Scientist: The target is the DNA mismatch repair protein MutT from Bacillota: MERFLMAAAVIRDGDRVVLVQNRWAIGTFWSLPGGRIEPGEAAVDAVVREVREETGLQVRPGDLAYVLETFNRELNYQFLYLVFPAQVEGGALRAPEADEFTVDARWVPVDEIPRYMTWPVYRDTLLQYLGGDGRRYRLNRDAGLKPPQ

The starting nanobody, numbered sequentially along its chain, is: DVQLVESGGGLVHPGGSLRLSCAASGRTDVIYSTGWFRQAPGKDREFVAAIRRIYNETYYADSVQGRFTISRDNDKNSVYLQMNSLKPEDTAVYYCAAGRKGLYRRSEERAAYWGRGTQVTVSS

The two are predicted to dock like this:
Amino acid sequence: MERFLMAAAVIRDGDRVVLVQNRWAIGTFWSLPGGRIEPGEAAVDAVVREVREETGLQVRPGDLAYVLETFNRELNYQFLYLVFPAQVEGGALRAPEADEFTVDARWVPVDEIPRYMTWPVYRDTLLQYLGGDGRRYRLNRDAGLKPPQ
Amino acid sequence: DVQLVESGGGLVHPGGSLRLSCAASGRTDVIYSTGWFRQAPGKDREFVAAIRRIYNETYYADSVQGRFTISRDNDKNSVYLQMNSLKPEDTAVYYCAAGRKGLYRRSEERAAYWGRGTQVTVSS
């Protein structure tokens, strides 16, 4: 089973959060800014790097918001998704330059997150955290690979 | 660091097939995407195909879509390019490339590692 360590940021300004739009072969979809933790890289450093690359923002990660563990049994993948709250310290939100896989970045009102994030496991976990759910660990034993078109 | 070794090039008649292999060794854990670029004499190097580890997502240049198939064997740290319905325009040196990020049409500069190339010649 192939395993991926992922890090992502919840960047909040009032009732808005930053989301990014990904364009992959499996589809176009919105997510938290983030990506793979590279070998030898700390998760918090991956957050800073990925947020800068995908959004132009310079952020400082806080303590862990939540961990989401997901499996895809058809493709034999395991994901461990470490999510951190992050405070903006600089930069301005911009679309990523020359990035063929991340194509947009936006401040999104929390009540509009369901219009953007359509994969239930990722969307619902984020909304539960934003709504004050105290659980730090969530498990989905088969998340599937059907992003909306 | 990371070394990439291509094999499977050669001479073939138009309409024929070849299978290229790219074997990776060294610190292969840093590789996220592996692909193929090609360079014909007197031309710029161009993207052919790539595969990402996440979901085994595949990407093809328009000129090869439907004729070429890229695949990955994780156990052997190898990537393959099955080339069918070969045309004289496919004649080139084919380079394996690998990167920490996805490879696609305008991502040659994101390739951190390159093989030495293998010649593919399509002629009668």

Colleague: All structures and effects here are predictions, and none rests on a binding measurement.

Scientist: What does Y59R in the binder's CDR2 do?

Colleague: Predicted affinity increases, so this mutant becomes the reference. Tyrosine rests against target A25 and F101. Arginine keeps the F101 contact and hydrogen-bonds to the backbone of target R23, although binder E57 shifts from target I26 toward F101. A long, flexible polar side chain may fit here better than a ring.

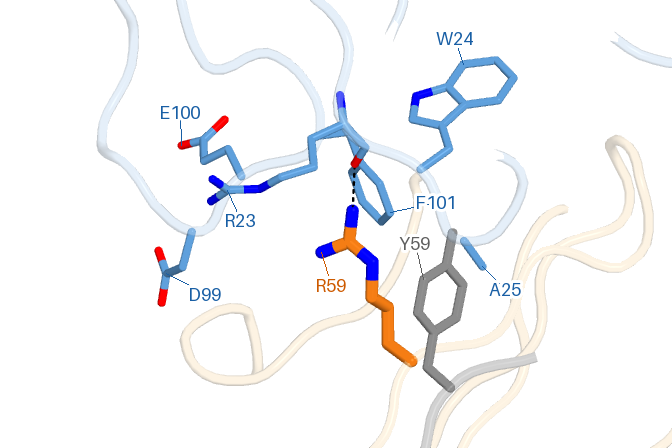
Y59R near target R23, A25 and F101, with the old side chain gray, the new one orange and target residues blue. Only one of the repeated predictions is pictured each time, with dashes for its possible hydrogen bonds; a bond that most other predictions lack is treated as absent in the text.

Scientist: How about Y104L, R106W and R110K together in CDR3?

Colleague: That is a much poorer predicted binder, with no reliable placement on the target. In the reference, binder Y104 lies against the target's D99 to F101 loop and hydrogen-bonds to E100, while binder R106 pairs with target E97. Binder R110 has no stable partner. Replacing polar groups with hydrophobic ones beside an acidic loop may be costly, but the mutations cannot be judged separately.

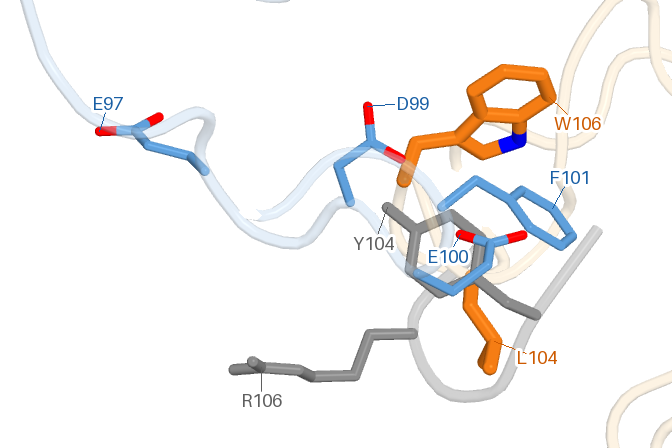
Y104L and R106W beside target E97, D99, E100 and F101.

Scientist: And Y32T in CDR1, with I54A and R59W in CDR2?

Colleague: Predicted affinity decreases sharply, and no convincing complex emerges. Binder Y32 normally leans on target R36, and binder I54 sits among target F4, W24 and F79. Shrinking both probably sacrifices packing, while tryptophan may be too bulky where arginine reaches the backbone of target R23. Any of these could be responsible.

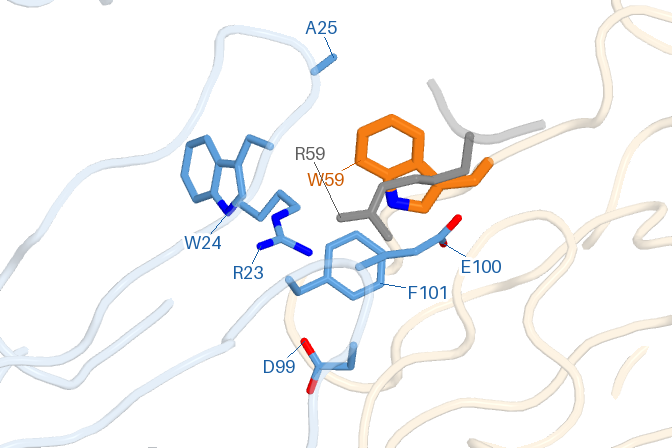
R59W near target R23, W24, A25 and F101.

Scientist: What happens with Y32W plus Y104N and A111V in CDR3?

Colleague: The predicted effect is positive, and all three carry forward into the new reference. Binder W32 keeps target R36 and also reaches F4, which binder R53 releases. Binder N104 retains only target E100 of the tyrosine's partners, and position 111 makes no lasting contact either way. Backbone hydrogen bonding to target R36 passes from binder R100 to D29 and V30, and binder Y55 gains target W119. The larger ring may seat CDR1 better, though no mutation can take the credit alone.

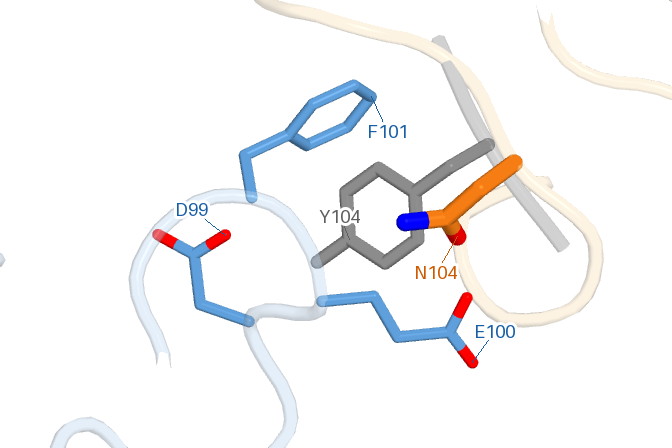
Y104N beside target D99, E100 and F101.

Scientist: What if that tryptophan becomes aspartate, W32D?

Colleague: It is expected to hurt, so W32 stays. Aspartate might seem a natural partner for target R36, but it only grazes that residue and loses target F4, which binder R53 picks up again. Binder V30 and Y55 lose their backbone hydrogen bonds, and binder R52 leaves target W24. I infer that this site values a broad packing surface over an opposite charge.

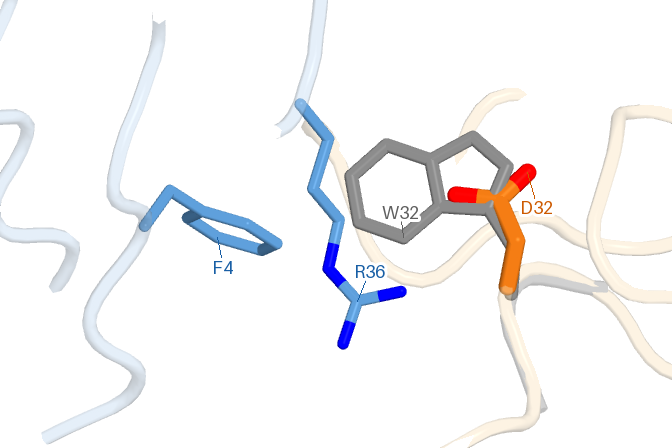
W32D beside target F4 and R36.

Scientist: How does Y55N in CDR2 fare with R100G and G102M in CDR3?

Colleague: The predicted effect is strongly negative, and the binding arrangement becomes uncertain. Binder Y55 nestles among target W24, L75, Y77, F79, W119 and P147, with a backbone hydrogen bond to Y77. Binder R100 and G102 only brush the target. Trading a well-surrounded ring for a small amide is the likeliest cause, although moving a glycine could also reshape CDR3.

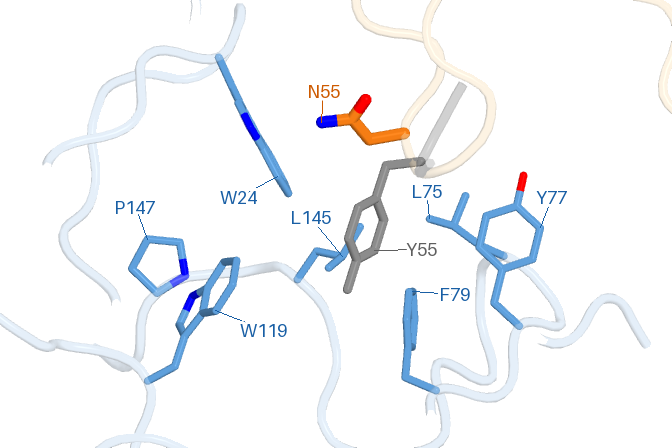
Y55N among target W24, L75, Y77, F79 and W119.

Scientist: What about D29L in CDR1, together with E57Y and R59E?

Colleague: This mutant is a far poorer predicted binder and has no dependable pose. In the reference, binder D29 makes a backbone hydrogen bond with target R36, and binder E57 bonds to the backbone of target A25. Binder R59 now also forms a salt bridge with target E100, so glutamate there could turn attraction into repulsion. That is only one possible cause among the three mutations.

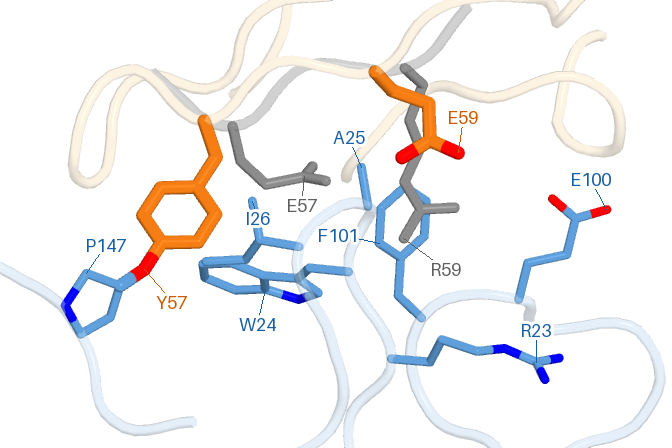
E57Y and R59E near target R23, W24, A25, E100 and F101.

Scientist: Does N56W in CDR2 change anything?

Colleague: Predicted affinity decreases, and the asparagine is kept. It barely reaches target Y77, and tryptophan only skims L75 and Y77, while binder N104 loses its contact with target E100. The extra bulk apparently finds no pocket to fill, but these contacts do not fully explain the decline.

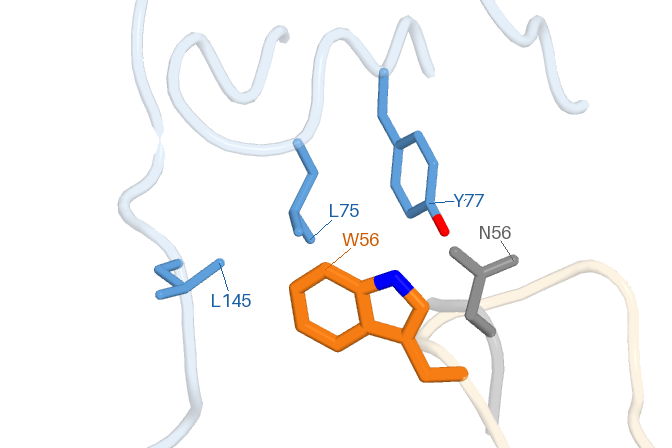
N56W near target L75, Y77 and L145.

Scientist: And a charge reversal in CDR2, R52E?

Colleague: That is expected to hurt badly, leaving no credible complex. Binder R52 lies against target W24 and F101. Arginine's long chain and flat, positive tip suit aromatic faces, whereas glutamate is shorter and negative, and would sit near the target's acidic loop. Because this mutation comes alone, it shows that the prediction is very sensitive to this position.

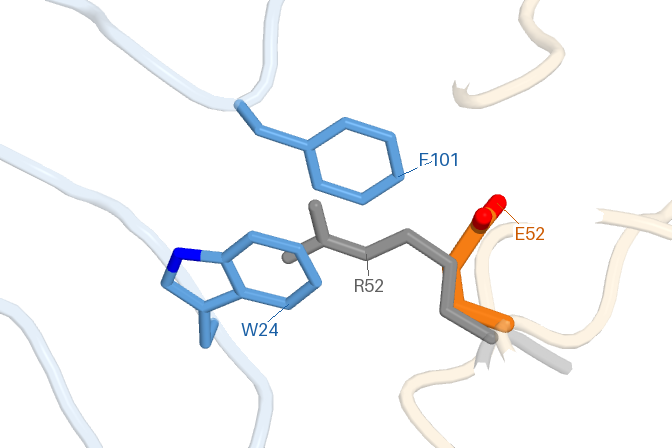
R52E beside target W24 and F101.

Scientist: What comes of combining V30N in CDR1 with I54L and R100S?

Colleague: The result is a poorer predicted binder, so the reference stands. Binder L54 keeps isoleucine's aromatic partners and adds target Y77. Binder S100 gains a backbone hydrogen bond with target R36 and touches P39, and binder K101 meets target E38. However, binder positions 29 and 30 lose their backbone bonds to R36, binder Y55 leaves target W119, and binder N104 leaves target E100. The new contacts apparently fail to make up for the old ones.

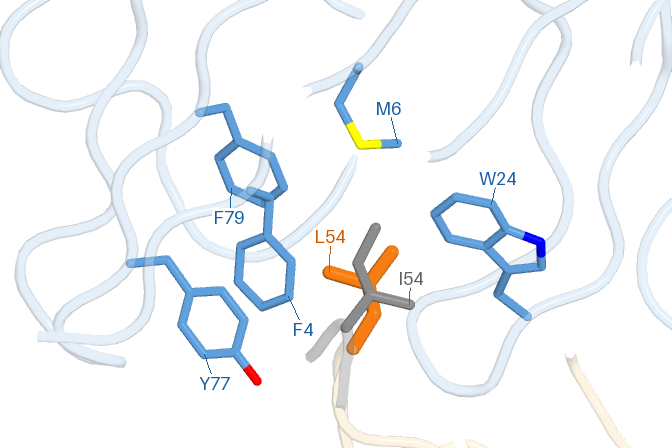
I54L among target F4, W24, Y77 and F79.

Scientist: What does shortening a CDR2 side chain with E57D do?

Colleague: It is expected to help, and this becomes the reference. Aspartate keeps the contact with target W24 and the hydrogen bond to the A25 backbone, while shedding glutamate's packing against A25 and F101. Binder R59 gives up its backbone bond to target E100, but binder R110 forms a salt bridge with that residue. Binder N104 swaps E100 for a bond to the backbone of target D99. The shorter acid may hold its bond with less strain and let its neighbours settle.

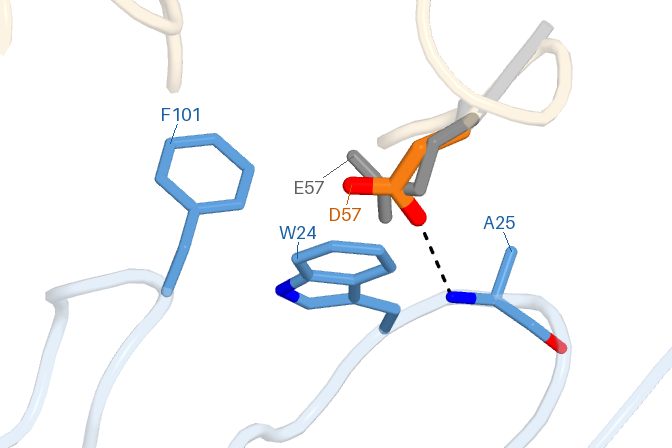
E57D near target W24, A25 and F101.

Scientist: How do I54Y, N56M and D57V do together?

Colleague: Predicted affinity decreases steeply, with no trustworthy pose to inspect. Tyrosine may crowd the space that binder I54 fills against target W24 and F79, and valine cannot make aspartate's side-chain bond to the backbone of target A25. Binder N56 has little contact to lose. The individual effects remain unresolved.

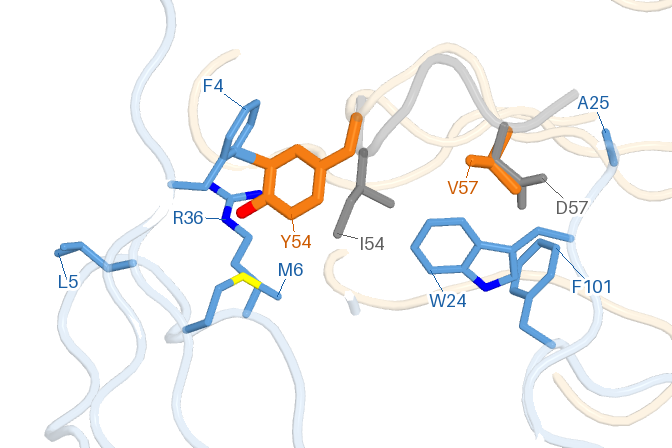
I54Y and D57V near target F4, W24, A25 and F101.

Scientist: What is the effect of R59Q?

Colleague: Predicted affinity is essentially unchanged, and the reference keeps arginine. Glutamine still lies against target F101 but lacks the hydrogen bond to the backbone of target R23. So neither that bond nor the positive charge seems essential in this background. A flexible polar side chain covering F101 may be enough.

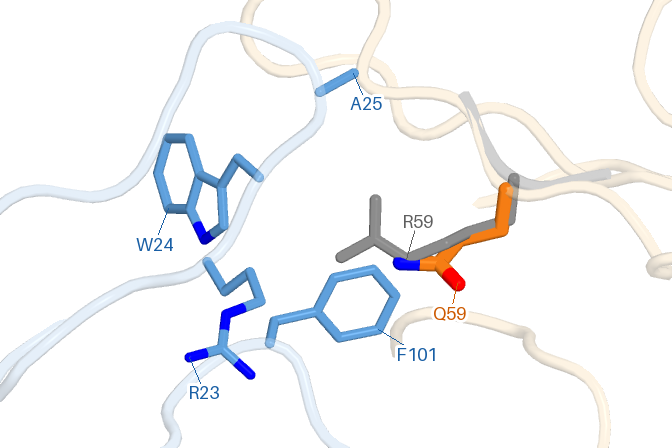
R59Q near target R23, A25 and F101.

Scientist: And R110Y in CDR3?

Colleague: The predicted effect is about neutral, so R110 stays. Tyrosine finds no steady partner, the salt bridge to target E100 disappears, and binder N104 loses its bond to the backbone of target D99. These contacts apparently contribute little, perhaps because water competes well for exposed polar groups.

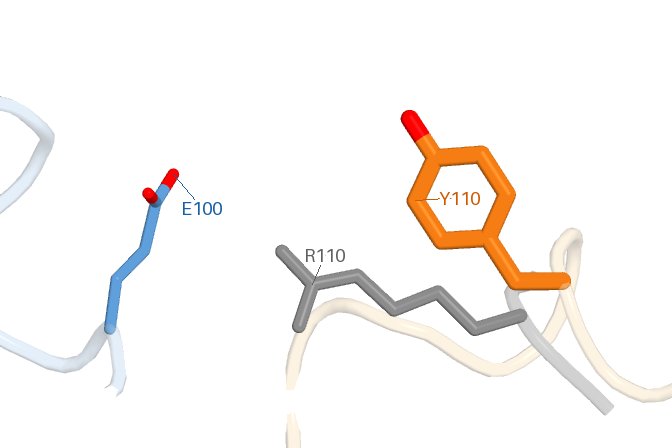
R110Y near target E100.

Scientist: What happens with D57I by itself?

Colleague: It gives a much poorer predicted binder that cannot be placed with confidence, so aspartate remains. Isoleucine could in principle pack against target W24, but its side chain cannot hydrogen-bond to the backbone of target A25, and its branching may crowd that loop. Glutamate and aspartate both make that bond, which suggests this position needs a polar acceptor.

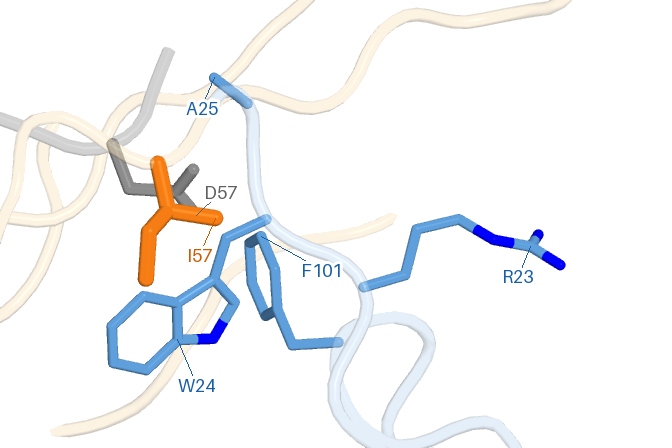
D57I near target W24, A25 and F101.

Scientist: How about R52I, R53T and R59F, all in CDR2?

Colleague: The predicted effect is severely negative, and no clear binding mode survives. Binder R52 and R59 both contact target F101, with R52 also against W24. Binder R53 forms a salt bridge with target E2 and a backbone hydrogen bond with Y77, despite lying near the like charge of target R36. The sensitivity of position 52 makes it a suspect, but the other mutations may contribute.

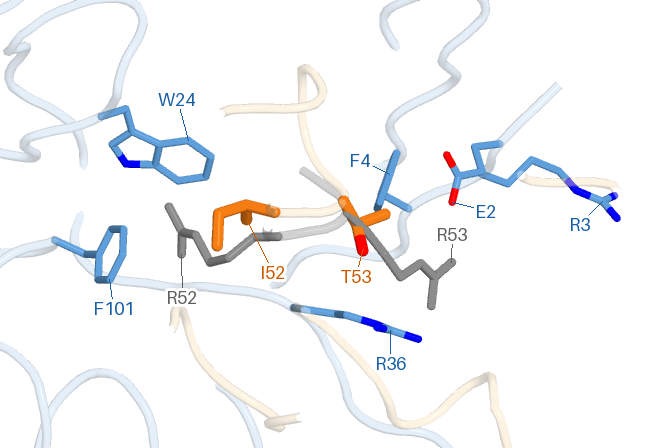
R52I and R53T near target E2, F4, W24, R36 and F101.

Scientist: Which design is best overall?

Colleague: The one carrying Y32W, E57D, Y59R, Y104N and A111V. It is a far better predicted binder than the starting nanobody, though its modelled interface is only moderately certain. Its sequence is: DVQLVESGGGLVHPGGSLRLSCAASGRTDVIWSTGWFRQAPGKDREFVAAIRRIYNDTRYADSVQGRFTISRDNDKNSVYLQMNSLKPEDTAVYYCAAGRKGLNRRSEERVAYWGRGTQVTVSS

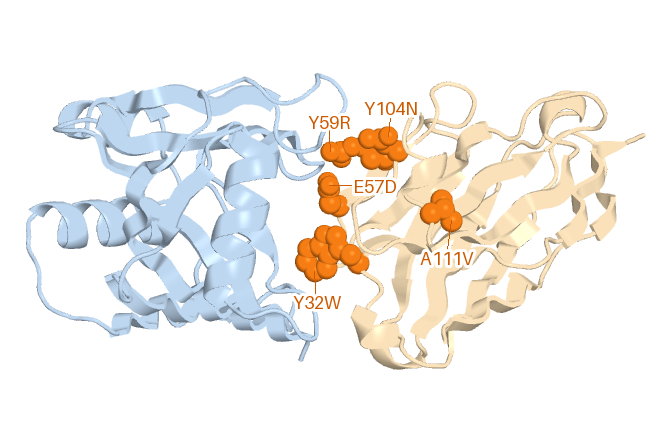
The final complex, with the target pale blue, the binder pale orange and side chains that differ from the start as orange spheres.

Scientist: So what does this target want from a binder?

Colleague: The predictions favor a CDR2 fitted around target W24 and its aromatic neighbours. That means arginine at binder position 52 against target W24 and F101, and a short acid at 57 bonding to the backbone of target A25. Binder position 59 suits a flexible polar residue, arginine or glutamine, and in CDR1 position 32 suits a large ring against target F4 and R36. Binder I54 and Y55 appear to supply the hydrophobic core and R53 a salt bridge to target E2, although each is varied only in combinations.

The predictions disfavor an acid at binder positions 32 or 52, a branched hydrophobic residue at 57, and tryptophan at 56. The salt bridge from binder position 110 looks dispensable. Preserving the aromatic packing and the bond to target A25 appears to matter more than adding contacts around the edge.